The target is a YcgL domain-containing protein from Methylophilaceae.

Target sequence: MKVDIYKSASSNHKFISVVAGSDISHVEVQDPDFAKLIRKSSGVELDESPASLITSDIKKQGYHLHLARYPIC

Starting minibinder sequence: SIEEMKLIRRIKREINDLVELAEELAKKGIRSAKDRLLSIFEKLHKEAKEKLSPKNREEILRIIEDGFLLVKTELSDDQNN

Co-folded model of the target and the binder:
Amino acid sequence: MKVDIYKSASSNHKFISVVAGSDISHVEVQDPDFAKLIRKSSGVELDESPASLITSDIKKQGYHLHLARYPIC
Amino acid sequence: SIEEMKLIRRIKREINDLVELAEELAKKGIRSAKDRLLSIFEKLHKEAKEKLSPKNREEILRIIEDGFLLVKTELSDDQNN
Repeated sequence: MKVDIYKSASSNHKFISVVAGSDISHVEVQDPDFAKLIRKSSGVELDESPASLITSDIKKQGYHLHLARYPIC
Repeated sequence: SIEEMKLIRRIKREINDLVELAEELAKKGIRSAKDRLLSIFEKLHKEAKEKLSPKNREEILRIIEDGFLLVKTELSDDQNN
């Protein structure tokens, strides 16, 4: 599966992945940080990734939300 | 358990550090370390699968997979636009 990755314009740590070539305007996410997106990369191959939890999310809901940094509590 | 929480904190810290390093290398146009960084994510992924309880495993594996994808993306040679 190939994906396009978008970064939140308002957060340096929030990203969304969709099937490559998909219209990102159809993705409805309630987090306001995803209201404006910058295309970070296109055509990224997921078949080289360890385990496909990301692929599962995209198959189930059409997108995957992820963070570049995670809270260390 | 206390030991499991220590492992989770270490993995999260390593992931954050690796992503930050990849972002810095990408800004400099340095992509030679990609495979080395990706192999660290693969090691962490295996460690999480083997050592974490089912309660925490999926969350931590998702964090590792997210970091792996971001580093792969930032350091890939095909930055066509």

All structures and outcomes described here are predictions from a model, and none has been checked by experiment.

What happens when the binder's third helix takes two changes, aspartate 66 to isoleucine and phenylalanine 68 to asparagine?

Result: Predicted affinity falls, and the starting design remains the parent sequence. Asp66 hydrogen-bonds to the target's His64 and Tyr70, while Phe68 rests against target residues Glu48, Ser49 and Pro50. The variant cannot be placed reliably on the target, so its contacts are unknown. Isoleucine's side chain cannot hydrogen-bond and asparagine has no aromatic ring, so either change could be responsible.

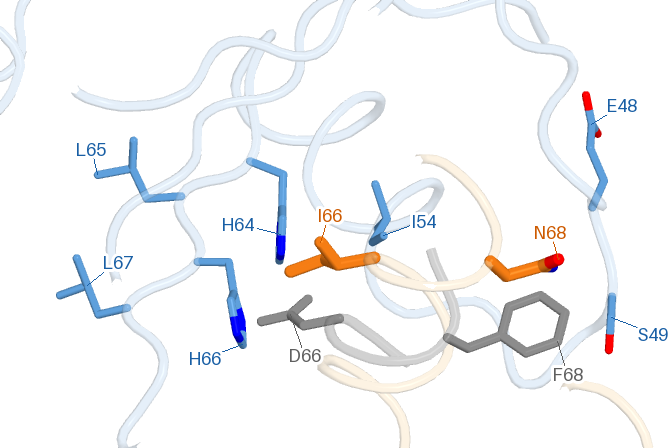
Aspartate 66 to isoleucine and phenylalanine 68 to asparagine, with old side chains in gray, new ones in orange, and target residues including Glu48, Ser49 and His64 in blue. The close-ups each come from a single predicted structure, whose polar contacts are dashed; only those that persist from model to model count as bonds in the text.

How does the binder fare with phenylalanine 68 to tyrosine and leucine 70 to tyrosine, in the same helix?

Result: Predicted affinity is about the same, and neither change is kept. Tyr68 retains only Pro50 of its target partners. At binder position 70, leucine touches the target's Phe15, His66 and Ala68, whereas tyrosine meets only Phe15. Some first-helix packing also disappears, so the contacts do not explain the level outcome.

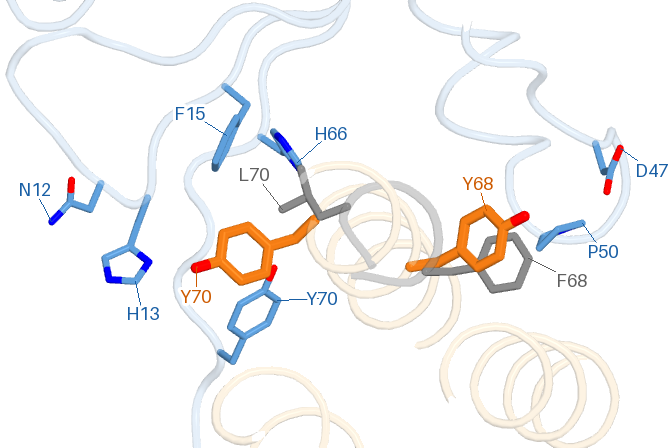
Phenylalanine 68 to tyrosine and leucine 70 to tyrosine, near the target's Phe15, Pro50 and His66.

What follows from changing threonine 73 to methionine in the third helix and serine 76 to asparagine in the loop beyond it?

Result: Predicted affinity rises, and this variant becomes the parent sequence. Met73 keeps threonine's contact with the target's Ile5 and also reaches Ser41, while neither residue at binder position 76 holds a lasting contact. Binder Lys72 gains packing against target Val44, although Val19, Glu20 and Glu74 of the binder lose contacts. The long, flexible methionine may cover the target's strands better, but its contribution is not separated from that of Asn76.

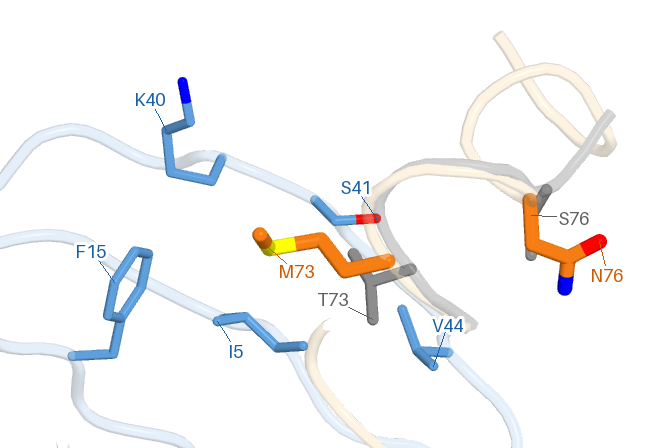
Threonine 73 to methionine and serine 76 to asparagine, beside the target's Ile5, Phe15, Ser41 and Val44.

What is the effect of leucine 70 to histidine in the binder's third helix, together with aspartate 77 to proline in the loop?

Result: The predicted effect is positive, and both changes join the parent sequence. Like leucine, His70 lies against the target's Phe15 and Ala68, but it also hydrogen-bonds to target His66. A ring that can both pack and form polar bonds plausibly suits this mixed surface. Position 77 has no stable target contact before or after, though proline could contribute by stiffening the loop.

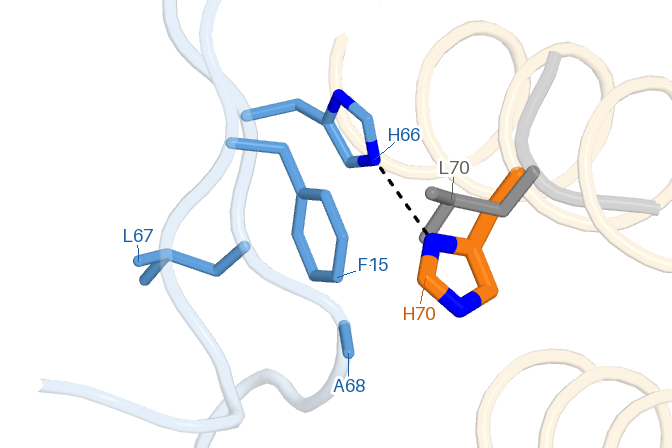
Leucine 70 to histidine, with the target's Phe15, His66 and Ala68.

What if the only change is aspartate 66 to glutamate, in the third helix?

Result: Predicted affinity falls, so the parent sequence keeps Asp66. Glu66 preserves the hydrogen bonds to the target's His64 and Tyr70 and adds packing against Ile54 and His64. Elsewhere, binder Ile15, Glu20 and Leu69 gain contacts. None of this explains a loss, but the extra methylene group may have to adopt a strained shape to reach the same partners.

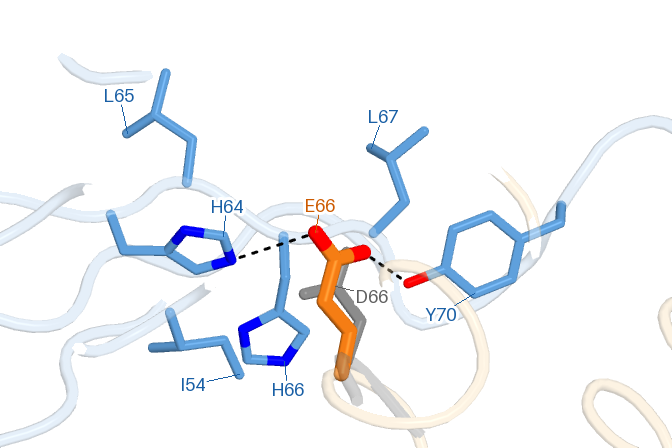
Aspartate 66 to glutamate, among the target's Ile54, His64, His66 and Tyr70.

How does aspartate 66 to glutamate behave alongside a loop change, aspartate 78 to asparagine?

Result: The pair has a negative predicted effect and is dropped. Glu66 again bonds to the target's His64 and Tyr70. Asp78 only grazes target Ser42, Asn78 finds no regular partner, and binder Glu42 loses contact with target Pro50. Since glutamate is unfavorable alone, it is the likelier cause.

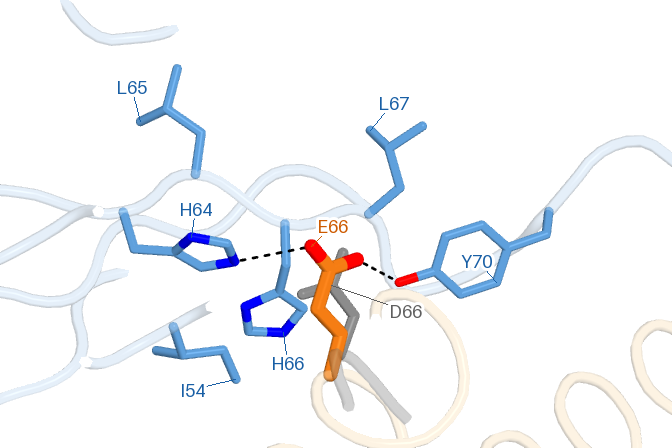
Aspartate 66 to glutamate, shown with target residues His64, His66 and Tyr70.

What comes of arginine 13 to glutamate in the first helix, combined with glutamate 65 to tyrosine in the third?

Result: Predicted affinity falls sharply, and the parent sequence stands. Glu65 hydrogen-bonds to the target's backbone at Ser52, Leu53 and Ile54, and to the Ser52 side chain. Tyr65 still leans on Leu53 and Ile54 but makes none of these bonds. A carboxylate suits the exposed backbone amides at the start of a helix, so removing it is probably costly. Glu13 keeps arginine's contact with target Ile72, though the charge reversal may also matter, as may the lost bond between binder Lys12 and target Pro71.

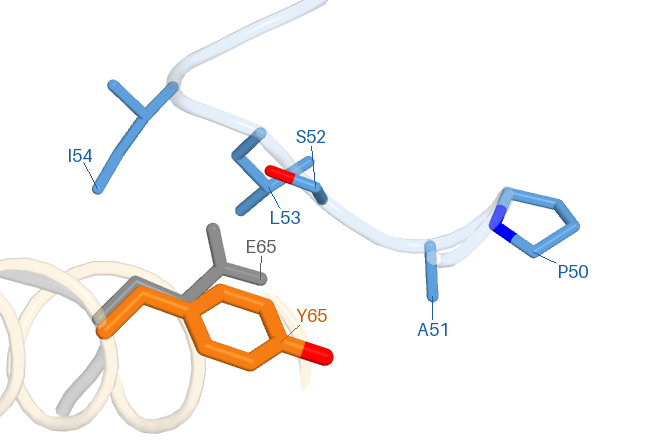
Glutamate 65 to tyrosine, beside the target segment from Pro50 to Ile54.

How does the binder respond to valine 19 to isoleucine, in its first helix?

Result: The predicted effect is negative, and Val19 stays. Valine skims the target's Ala68 and Arg69, while the larger isoleucine settles against Ala68. Binder Gln79 gains contacts with target Ser41 and Ser42, but binder Lys12 loses its hydrogen bond to the backbone of target Pro71. The added bulk may nudge the first helix out of position.

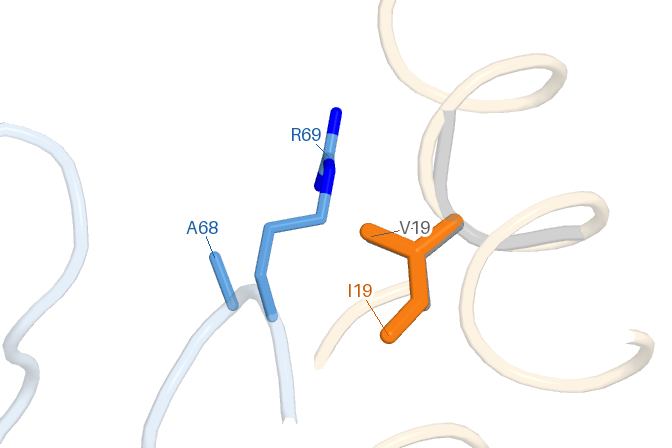
Valine 19 to isoleucine, facing the target's Ala68 and Arg69.

What does leucine 61 to serine do in the third helix?

Result: Predicted affinity holds roughly steady, and the parent sequence is retained. Both side chains merely brush the target's Leu53, which suggests that this position contributes little. Elsewhere, binder Glu20 picks up target Arg69 while binder His45 lets go of target Pro50.

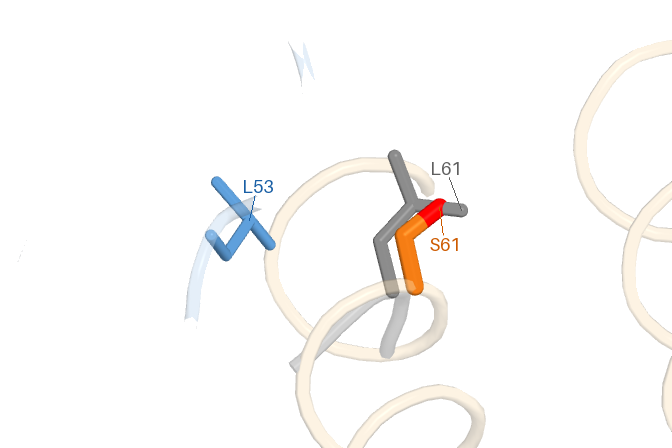
Leucine 61 to serine, next to the target's Leu53.

What happens with leucine 69 to serine in the third helix and asparagine 76 to phenylalanine in the loop?

Result: Predicted affinity falls, and the variant is set aside. Leu69 sits against the target's Ile5, Ile54 and His66, a largely hydrophobic patch that the small, polar serine hardly reaches. Phe76, like the asparagine it replaces, makes only glancing contact with target Ser41. Lost nonpolar packing is the likely cause, despite new contacts from binder Phe68 and Met73, although neither change is tried alone.

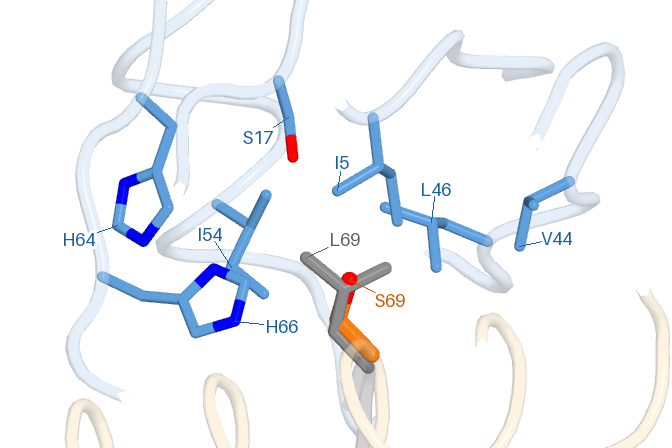
Leucine 69 to serine, surrounded by the target's Ile5, Leu46, Ile54 and His66.

What is the effect of glutamine 79 to serine, in the loop at the binder's C-terminal end?

Result: Predicted affinity rises, and Ser79 enters the parent sequence. Glutamine has no persistent target partner, whereas serine hydrogen-bonds to the target's Ser41. Binder Glu20 also regains contact with target Arg69. A short side chain gives up little freedom when it forms a bond, which may help it fasten the loop to this target strand.

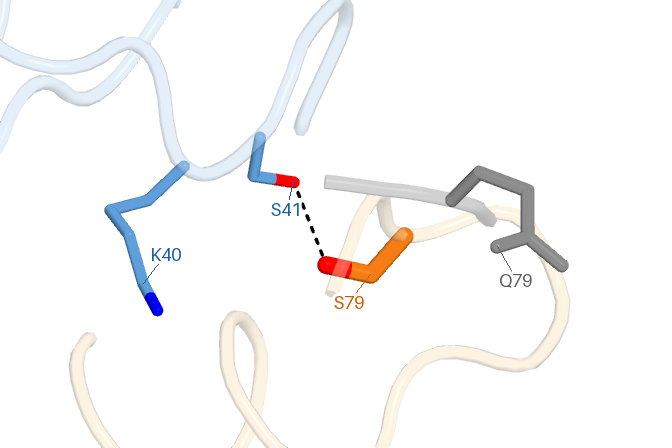
Glutamine 79 to serine, with the target's Lys40 and Ser41.

With Ser79 in place, what does aspartate 66 to glutamate do?

Result: The predicted effect is strongly negative, and Asp66 is retained. The hydrogen bonds to the target's His64 and Tyr70 survive, and binder Ile15 and Leu69 gain packing, while binder Lys12 parts from target Ile72. The contacts alone do not account for so large a fall, which is consistent with a site that needs aspartate's shorter reach.

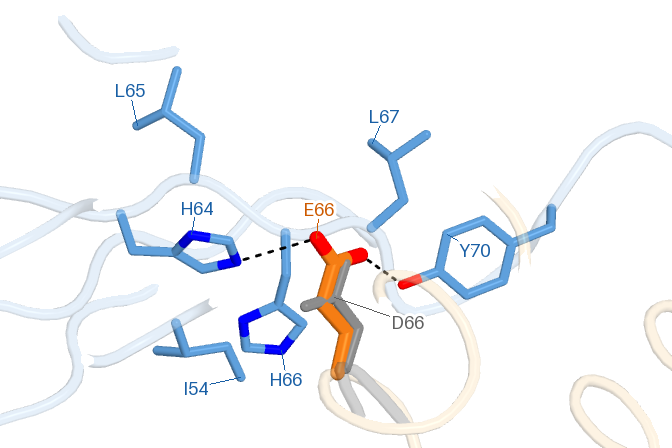
Aspartate 66 to glutamate, near the target's His64, His66 and Tyr70.

How does a variant with histidine 45 to phenylalanine in the second helix and aspartate 78 to asparagine in the loop compare?

Result: There is little difference in predicted affinity, and neither change is carried forward. In the parent sequence, neither position engages the target consistently. Phe45 now rests on target Pro50 and Asn78 lightly touches target Ser41 and Ser42, while binder Glu20 loses target Arg69. These shifts may be minor, or may cancel.

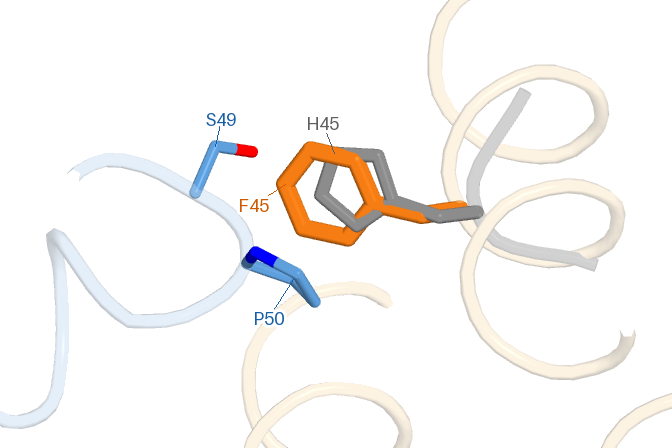
Histidine 45 to phenylalanine, beside the target's Ser49 and Pro50.

What about aspartate 78 to asparagine by itself?

Result: The predicted effect is neutral, so Asp78 stays. Asn78 makes only faint contact with the target's Lys40. Binder Leu69 gains target His66, and binder Val19 loses target Ala68. The charge at this loop position seems unimportant, which suggests that Phe45 in the previous variant is close to neutral too.

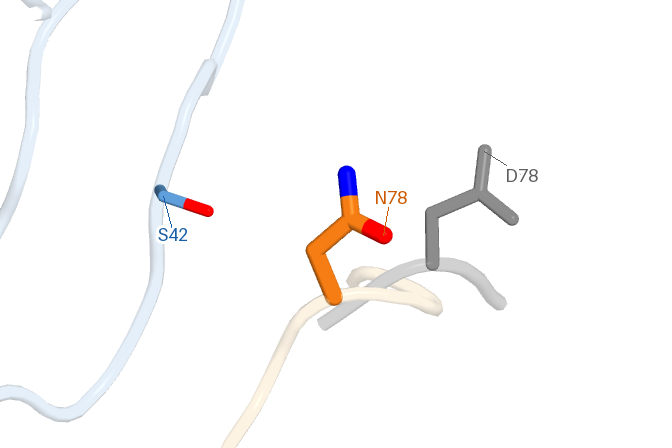
Aspartate 78 to asparagine, shown with the target's Ser42.

What follows from leucine 69 to valine and lysine 72 to asparagine, both in the third helix?

Result: Predicted affinity falls, leaving the parent sequence as it is. Val69 keeps the target's Ile54 but trades Ile5 for Leu46. Asn72 preserves lysine's hydrogen bond to the backbone of target Glu45 and adds contact with Val44. Valine may be too short to span Ile5 and Ile54, in line with the serine variant, but the lost lysine charge or the contacts shed by binder Val19 and Glu20 could also count.

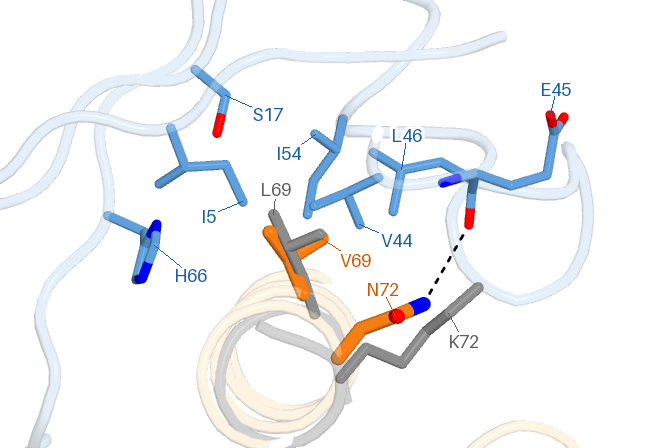
Leucine 69 to valine and lysine 72 to asparagine, among the target's Ile5, Val44, Glu45, Leu46 and Ile54.

What happens when histidine 45 to phenylalanine is paired with aspartate 66 to glutamate?

Result: Predicted affinity falls steeply, and both changes are discarded. Phe45 finds no lasting target contact here. Glu66 still bonds to the target's His64 and Tyr70, but binder Glu65 loses packing against target Leu53, as does binder His70 against target His66. Given its behavior alone, glutamate is probably responsible, perhaps by displacing its neighbors along the helix.

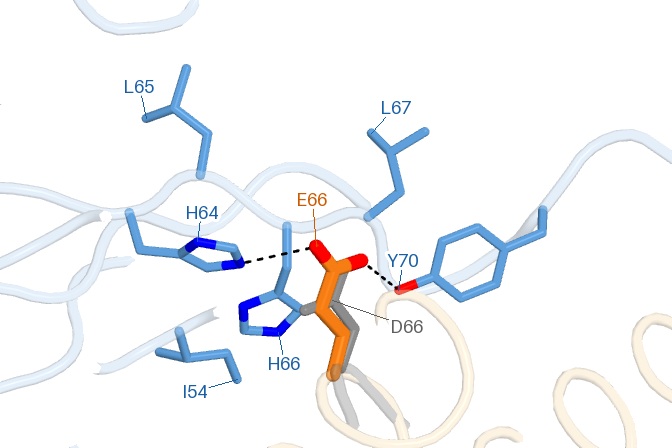
Aspartate 66 to glutamate, with target residues Ile54, His64, His66 and Tyr70.

How does the binder fare with leucine 61 to phenylalanine and isoleucine 63 to methionine, in the third helix?

Result: The predicted effect is negative, and the variant is not kept. Phe61, like leucine, scarcely reaches the target's Leu53, and Met63, like isoleucine, lies against target Tyr70. Binder Lys12 loses its bond to the backbone of target Pro71, perhaps through a shift between helices, but the contacts do not show which change is at fault.

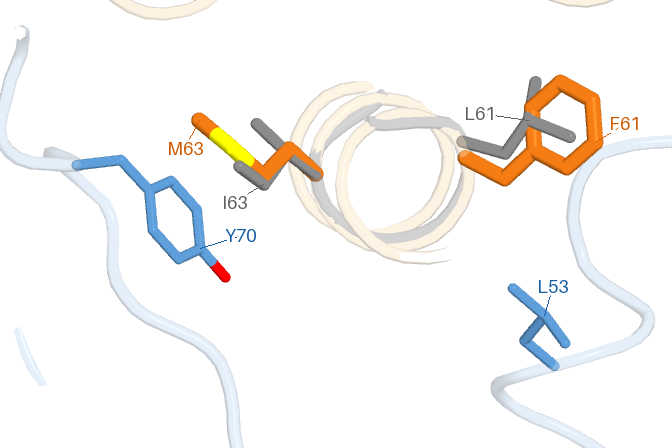
Leucine 61 to phenylalanine and isoleucine 63 to methionine, near the target's Leu53 and Tyr70.

The best design overall carries leucine 70 to histidine, threonine 73 to methionine, serine 76 to asparagine, aspartate 77 to proline and glutamine 79 to serine. Its predicted affinity is far above that of the starting design, and its interface is modelled with confidence.

Final sequence: SIEEMKLIRRIKREINDLVELAEELAKKGIRSAKDRLLSIFEKLHKEAKEKLSPKNREEILRIIEDGFLHVKMELNPDSNN

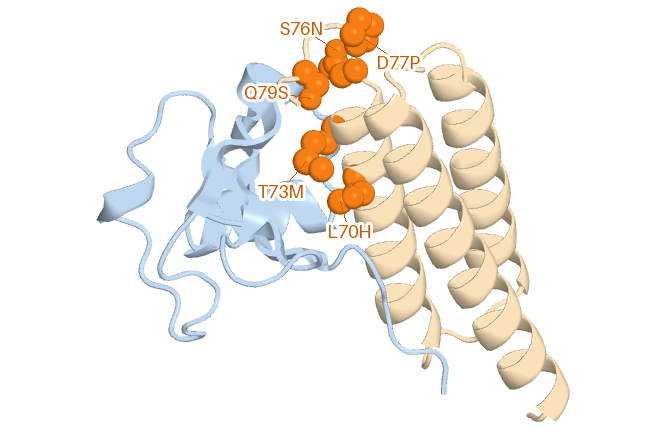
The whole final complex, with the target in pale blue, the binder in pale orange, and side chains that differ from the start as orange spheres.

Against this target, the predictions favor a third helix with two well-fitted acids: Glu65 for the target's backbone at Leu53 and Ile54, and the short Asp66 for its His64 and Tyr70. Beside them, they favor nonpolar side chains with enough reach, Leu69 against target Ile5 and Ile54 and Met73 against target Ile5 and Phe15, plus His70 bonding to target His66. The support for Met73 and His70 comes from paired changes. In the loop, a small hydroxyl side chain at position 79 suits target Ser41, while the first helix, with compact Val19, holds the target's tail from Ala68 to Cys73.

Binder positions 45, 61 and 78 appear more tolerant. The predictions argue against lengthening Asp66 or Val19 and, with less certainty about the individual changes, against replacing Glu65 with an aromatic residue or shrinking Leu69. Extra contacts do not by themselves raise predicted affinity, and side-chain length appears to matter even when the hydrogen bonds are preserved.